# Fitting a minibinder to a Patescibacteria IS200-like transposase domain

This site asks a binder to cover nonpolar surface while accommodating the charged side chains around it. Phenylalanine, leucine, tyrosine and methionine lie on helices among arginines and lysine, with a short strand nearby. The target was a transposase IS200-like domain-containing protein from the Patescibacteria group, and the binder was a 91-residue minibinder. All structures and binding effects here were computed, and none has been tested experimentally.

Target sequence: MANRKISFINDNYYHIYNRGIDKRIIFENDHDFKRFQESLRLFNSPNSIWLADANQKTEVKPQDRLVDIVCYCLMPNHFHLLLKQRVDSGIPNFMRKLGTGYSLYFNMRKERSGSLFQGTYKAKLVTDDNYLTHLSRYIHMNPVELVDSNWKVAGIKNKRTAFDFLDKFQWSSYPDFISEVSGKIISRSILHEMFTPSSYKKFIESWLIKDLEQIAQLP

Starting binder: MKENVRIILRSKGELKGEVKAVAVDVSKDKKPPVLKLKLKKLRDEKEGYAVYELNIDIPKNPKTDRSIIIMAKSAKDGEIKGFYVVIKAEN

Backbone model:
Amino acid sequence: MANRKISFINDNYYHIYNRGIDKRIIFENDHDFKRFQESLRLFNSPNSIWLADANQKTEVKPQDRLVDIVCYCLMPNHFHLLLKQRVDSGIPNFMRKLGTGYSLYFNMRKERSGSLFQGTYKAKLVTDDNYLTHLSRYIHMNPVELVDSNWKVAGIKNKRTAFDFLDKFQWSSYPDFISEVSGKIISRSILHEMFTPSSYKKFIESWLIKDLEQIAQLP
Amino acid sequence: MKENVRIILRSKGELKGEVKAVAVDVSKDKKPPVLKLKLKKLRDEKEGYAVYELNIDIPKNPKTDRSIIIMAKSAKDGEIKGFYVVIKAEN
Repeated sequence: MANRKISFINDNYYHIYNRGIDKRIIFENDHDFKRFQESLRLFNSPNSIWLADANQKTEVKPQDRLVDIVCYCLMPNHFHLLLKQRVDSGIPNFMRKLGTGYSLYFNMRKERSGSLFQGTYKAKLVTDDNYLTHLSRYIHMNPVELVDSNWKVAGIKNKRTAFDFLDKFQWSSYPDFISEVSGKIISRSILHEMFTPSSYKKFIESWLIKDLEQIAQLP
Repeated sequence: MKENVRIILRSKGELKGEVKAVAVDVSKDKKPPVLKLKLKKLRDEKEGYAVYELNIDIPKNPKTDRSIIIMAKSAKDGEIKGFYVVIKAEN
């Protein structure tokens, strides 16, 4: 049973995140990442998915979606989502399917039992557009850690290396956003109303270490 | 009060050899148990699909749709396939 205090309200935005229990790696290889990523698409519906091998022909129609996924990032031992709830209980229903489905997959592959995640997912209401835009940048920039582990403290050592890595990091929504690909995972959102692909890329790449002050303490 | 529910699954690609399967009811925030199951292959279908049958004992709940996640692993090659099934409420 979660100790969550948040009541999710339709059309509001929420930062949703979780981490592996004891900071364990939860995505060990490309197949693990891909399994979770495809689940973001397939579980965003109240409907049955009878072809659960992530059949690429399976579509979740926009009107059936439980949530709008504004952006996301999958890191080896944690994930971040920025969600807008579309229907009553949309976020809890979506997250329950996503977390349970992935935990069963991972435990079955690793021949383990017990919790994969550090408790239930965490959720914070996003109350204004300025905070939302800075949060989206933080989420999309999370993979910088993989090529520059101290970037949040010391700044980015080699910006070309970091930004080239972000552009191609397939386990976040950033490549889809800047390439104008309307992928099957993220929805057109307020972020698309505020930015073109090129202006968003400039926003990401203009990041300064002081910009972390625009968002609350995040994992 | 439980009922036995027969579920028919259509899988792209056959699960080879012995199959271990589990199911979890994800309809509510309650933490339900992981149920161990056996899948029985019924037939092959066009385009490489295979059809399976399973039976699960779940709490009877005629008033609400039930959402079940099923995960199955082939012992032969370690392939894992997942299914999400909605059991529609009666009326």

Each round edited the incumbent, the best design up to that point, and was judged against it.

## Round 1: V24I and A72M

V24I and A72M, in binder strands 2 and 6, were predicted to weaken binding and were dropped. Val24 had rested against target Thr100 and Leu104, whereas isoleucine kept only Leu104. Met72 reached target Trp50, as did binder Leu9 and Phe83, but these additions brought no net benefit.

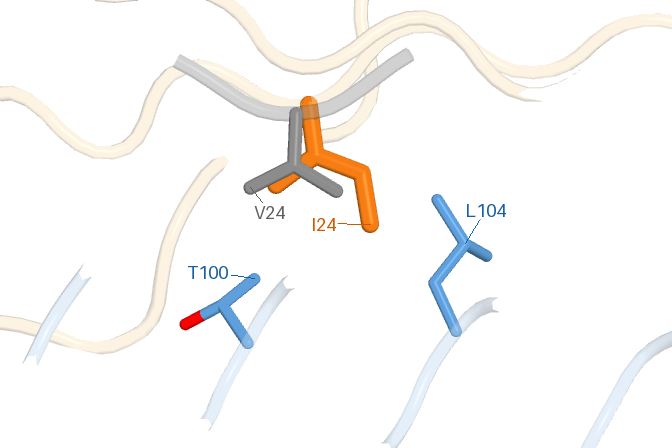
V24I is shown with the old side chain in gray, the new one in orange, and target Thr100 and Leu104 in blue. Throughout, dashed lines are the polar contacts of just the one model drawn; a bond that most other predictions lack is treated as absent in the text.

## Round 2: Y49R and V85S

Y49R in strand 5 and V85S in strand 7 were expected to hurt severely and were discarded. Neither original residue had held a steady target contact, and the variant could not be placed reliably, so contacts did not explain the loss.

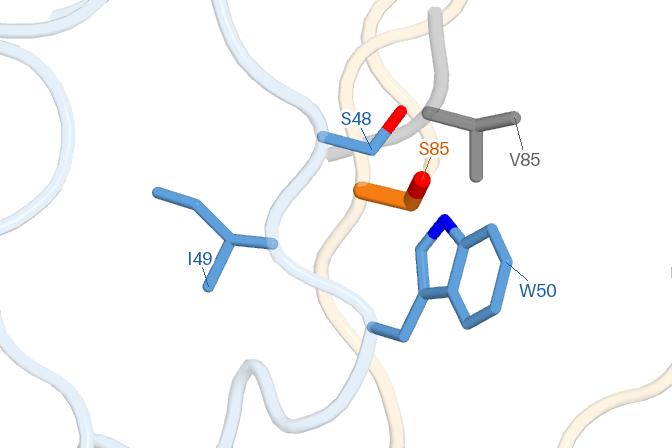
V85S is shown near target Ser48, Ile49 and Trp50, with the variant laid onto the earlier pose.

## Round 3: K28D and Y84S

K28D in a loop and Y84S in strand 7 were predicted to strengthen binding, and this variant became the incumbent. Binder position 28 kept its backbone hydrogen bond to target Arg96. Ser84 gave up tyrosine's packing against target Asn47 and Lys97, but retained the Phe43 contact and the hydrogen bond to Lys97.

The pose shifted. Ser84 now lay against target Ile49 and bonded to it backbone to backbone, while binder Gly82 formed the same kind of bond with target Leu51. The smaller side chain may have let the strands pair, although neither edit was tested alone.

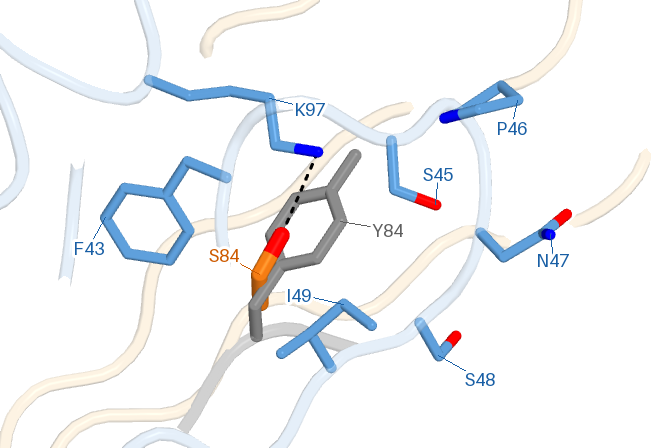
Y84S is shown among target residues including Phe43, Asn47, Ile49 and Lys97.

## Round 4: D28P and D29N

With the loop edits D28P and D29N, predicted affinity was lower, and the incumbent stayed. Pro28 touched target Arg96 without the former backbone hydrogen bond, and neutral Asn29 lost aspartate's salt bridge to it. As the pose shifted, binder Val26 and Ser27 also lost contacts with Arg96, suggesting a looser hold on that arginine.

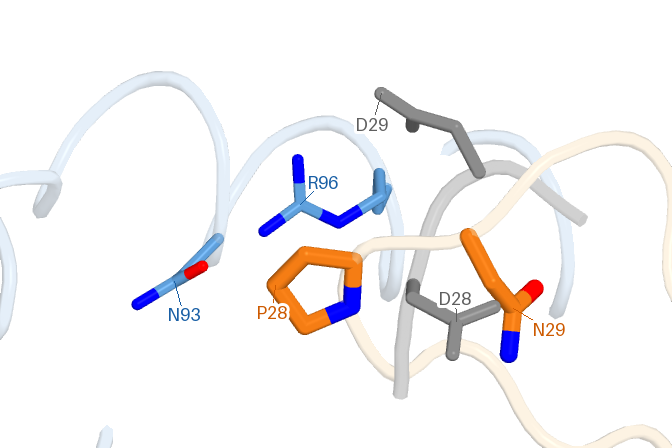
D28P and D29N are shown near target Asn93 and Arg96, with the old binder laid onto the new pose.

## Round 5: K73Y and V86F

K73Y and V86F, in strands 6 and 7, were expected to reduce affinity sharply and were rejected. Lys73 had made a salt bridge with target Glu111 and a hydrogen bond to the Met108 backbone. Uncharged tyrosine offered only packing, against Met108 and Arg109. Phe86 kept a backbone hydrogen bond to target Ser48 but lost valine's contact with Asn47.

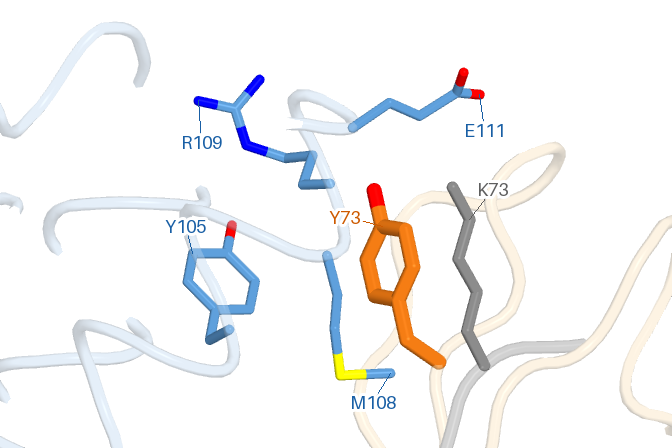
K73Y is shown with target Tyr105, Met108, Arg109 and Glu111.

## Round 6: Y49A and A72V

The strand edits Y49A and A72V were predicted to be damaging and were not kept. Binder Tyr49 had only grazed target Asp53, and alanine made no lasting contact. Position 72 still just brushed target Met108. The cost may have been indirect, since binder Met71 lost its packing against target Tyr105, as did Ser84 against target Ile49.

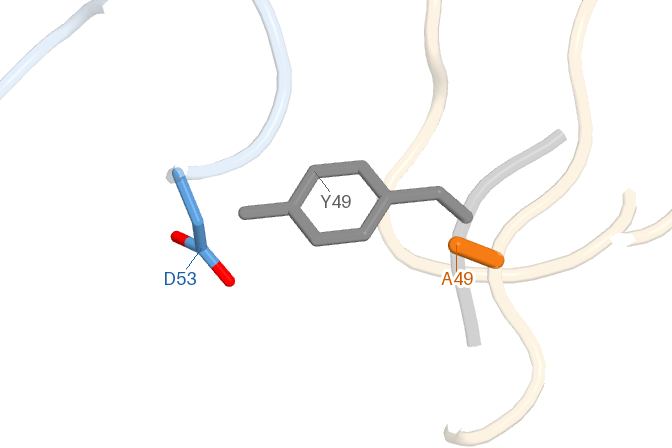
Y49A is shown with target Asp53.

## Round 7: Y49L and V85A

Y49L and V85A were predicted to be tolerated, with no clear gain, so the incumbent stood. Leu49 lost the faint contact with target Asp53, and Ala85 traded valine's packing against target Trp50 for a light touch on Ser48. Set beside round 2, this suggested that one or both positions accept nonpolar replacements more readily than polar ones.

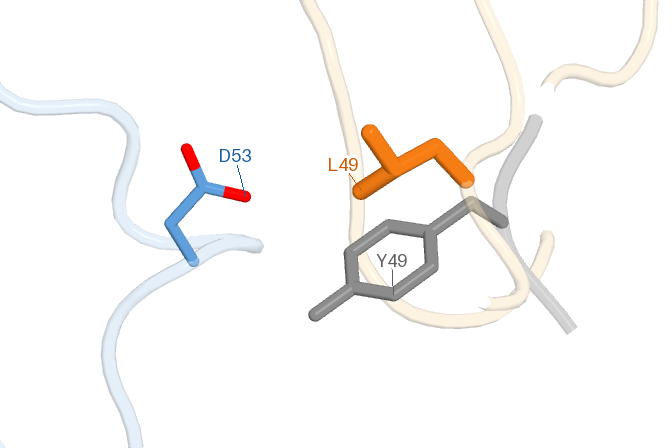
Y49L is shown with target Asp53.

## Round 8: R10Y and D29Q

R10Y in strand 1 and D29Q in the loop were predicted to weaken binding greatly and were dropped. Binder position 10 only skimmed target Trp50 before and after. Gln29, lacking aspartate's charge, lost the salt bridge to target Arg96. That was the likeliest cause and echoed round 4, though R10Y could have contributed.

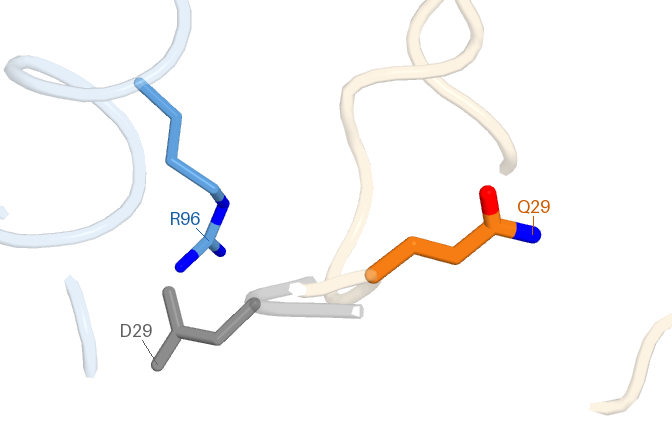
D29Q is shown with target Arg96.

## Round 9: K20M and K81R

K20M and K81R, in strands 2 and 7, left predicted affinity about the same and were not carried forward. Met20, like lysine, made only marginal contact with target Met108. Arg81 kept the positive charge but left target Ala52 and grazed Arg35, so the Ala52 contact appeared dispensable.

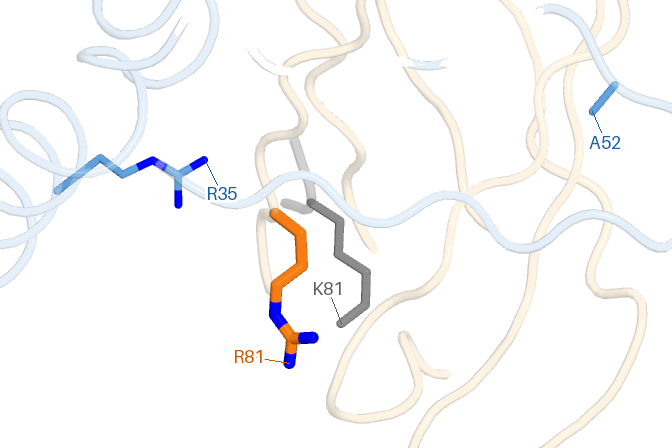
K81R is shown with target Arg35 and Ala52.

## Round 10: D28G and K73Q

D28G and K73Q were expected to hurt, leaving the incumbent in place. Gly28 preserved the backbone hydrogen bond to target Arg96. Gln73 still lay against target Met108, but lost both the bond to its backbone and the Glu111 salt bridge. Those losses, or a more flexible and less acidic loop, could account for the decline.

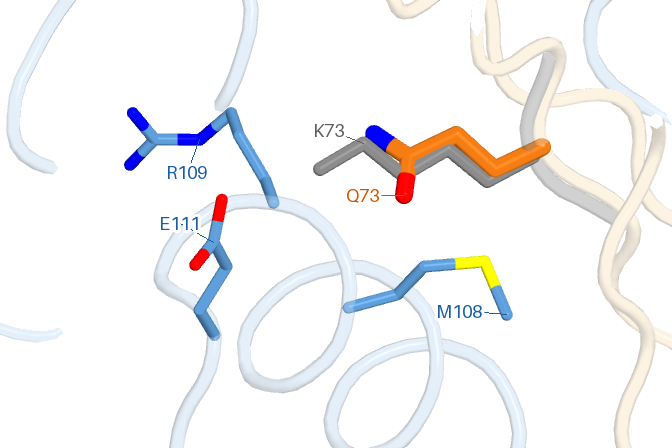
K73Q is shown with target Met108, Arg109 and Glu111.

## Round 11: D28K and S84K

With D28K and S84K, predicted affinity was far lower, and both were discarded. No trustworthy binding pose emerged, so new contacts could not be read. Lys28 had bonded to target Arg96 in the starting design, which cast more suspicion on Lys84: it put a long, positive side chain where serine had hydrogen-bonded to target Lys97.

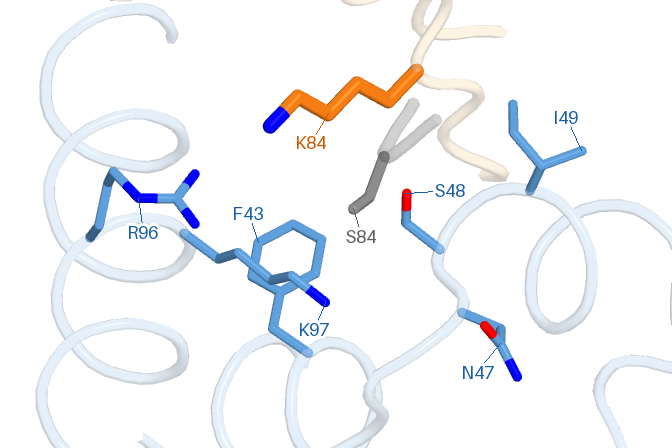
S84K is shown with target residues including Phe43, Ile49, Arg96 and Lys97.

## Round 12: I69M and A72Q

I69M and A72Q, both in strand 6, were predicted to be roughly neutral and were not adopted. Met69 kept isoleucine's contacts with target Phe43 and Lys97 and extended to Thr100 and Gly101, while position 72 stayed peripheral. Losses elsewhere may have offset this, including binder Val24's contact with target Leu104 and binder Val26's hydrogen bond to Arg96.

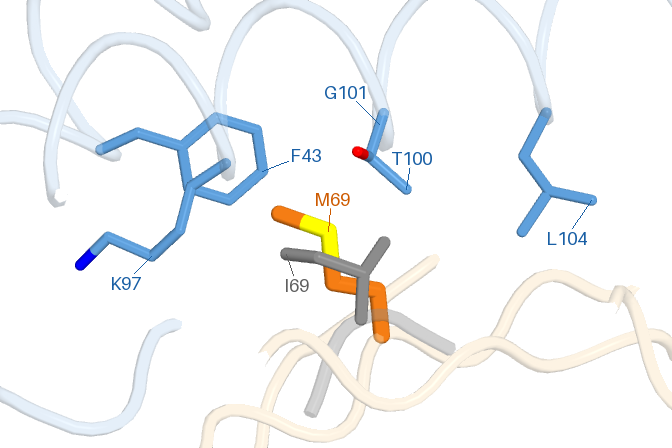
I69M is shown with target Phe43, Lys97, Thr100, Gly101 and Leu104.

## Round 13: K81Y and S84R

The strand 7 edits K81Y and S84R were predicted to be highly damaging and were rejected. Tyr81 lost lysine's contact with target Ala52. Arg84 kept the pairing with target Ile49 and added hydrogen bonds to the Ser45 and Asn47 backbones, but placed its positive charge near target Lys97. Repulsion there would fit round 11 as well.

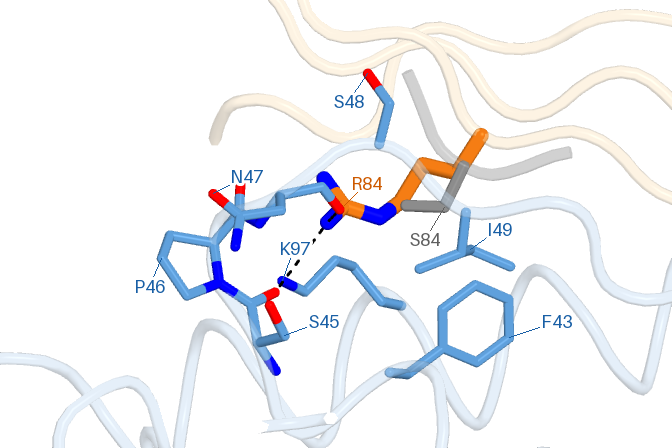
S84R is shown with target residues including Ser45, Asn47, Ile49 and Lys97.

## Round 14: D28F and K73Y

D28F and K73Y were expected to reduce affinity greatly, and the incumbent remained. Phe28 lost the backbone hydrogen bond to target Arg96. Tyr73 again touched target Met108 without lysine's hydrogen bond or its salt bridge to Glu111. Aromatic bulk apparently could not make up for these polar contacts.

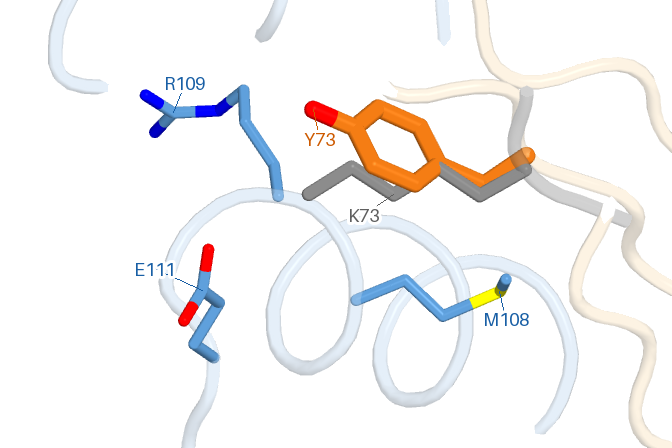
K73Y is shown with target Met108, Arg109 and Glu111.

## Round 15: Y49F and G82L

Y49F and G82L were predicted to weaken binding and were set aside. Phe49 lost only a glancing contact with target Asp53. Leu82 brushed target Arg35 and lost glycine's backbone pairing with Leu51, perhaps because its side chain held the strands apart.

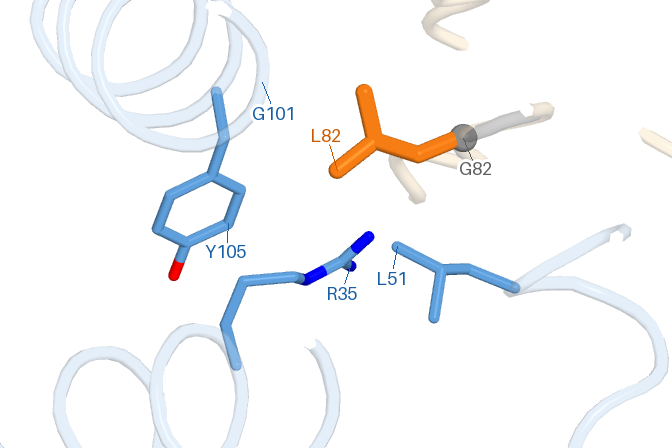
G82L is shown with target Arg35, Leu51, Gly101 and Tyr105.

## Round 16: V26P and F83W

V26P in the loop and F83W in strand 7 were expected to enhance affinity, giving a new incumbent. Val26 had contacted target Arg96, Lys97 and Thr100, whereas proline settled against Pro92 and Asn93. Trp83 kept phenylalanine's contact with target Trp50. Binder Lys20 gained packing against target Leu104 and Met108, while binder Ser27 and Lys73 lost hydrogen bonds. A stiffer loop or a broader aromatic ring may have helped, but their effects could not be separated.

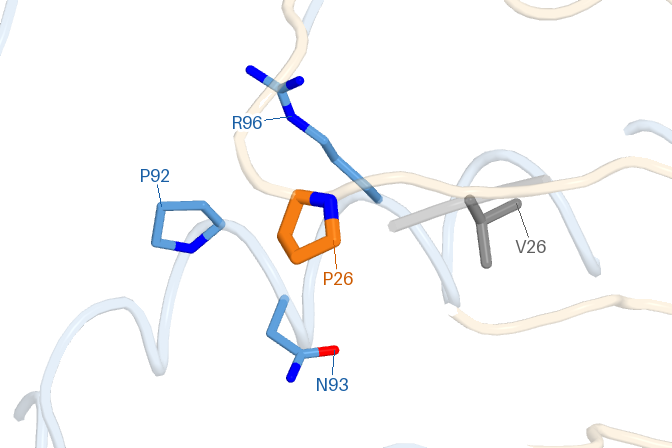
V26P is shown near target Pro92, Asn93 and Arg96, with the old binder laid onto the new pose.

## The resulting design and what the target favors

The best design came from round 16 and carried V26P, K28D, F83W and Y84S. Its predicted affinity was far higher than that of the start, and its interface was modelled with confidence.

Final binder: MKENVRIILRSKGELKGEVKAVAVDPSDDKKPPVLKLKLKKLRDEKEGYAVYELNIDIPKNPKTDRSIIIMAKSAKDGEIKGWSVVIKAEN

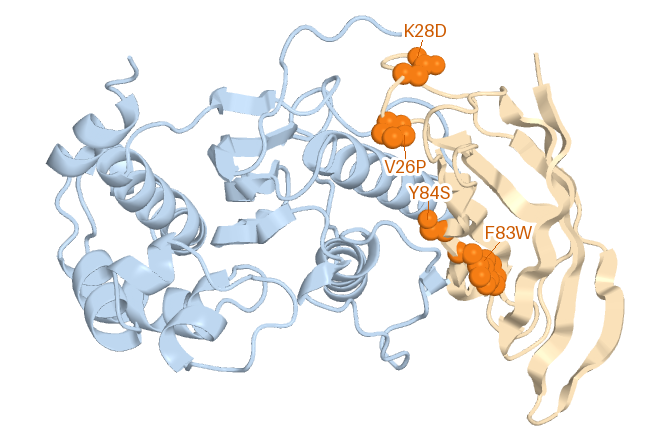
The final complex is shown with the target in pale blue, the binder in pale orange and the changed side chains as orange spheres.

Because edits came in pairs, preferences at single positions remain inferences. The predictions favor a binder strand paired with target Ile49 and Leu51, with small Gly82 and Ser84 flanking an aromatic residue that meets target Trp50. They also favor an acidic loop at target Arg96, with Asp29 supplying the salt bridge, position 28 a backbone hydrogen bond, and Pro26 packing nearby. Nonpolar binder residues cover the helical face: Val22 and Val24 at target Thr100, Ile69 at Phe43, and Met71 and Ile80 around Tyr105 and Met108.

The predictions argue against a positive charge at binder position 84, bulk at 82, a neutral residue at 29, and polar replacements at 49 and 85 together. They also favor keeping Lys73 over tyrosine or glutamine, though less certainly, since its contacts did not persist in the final model.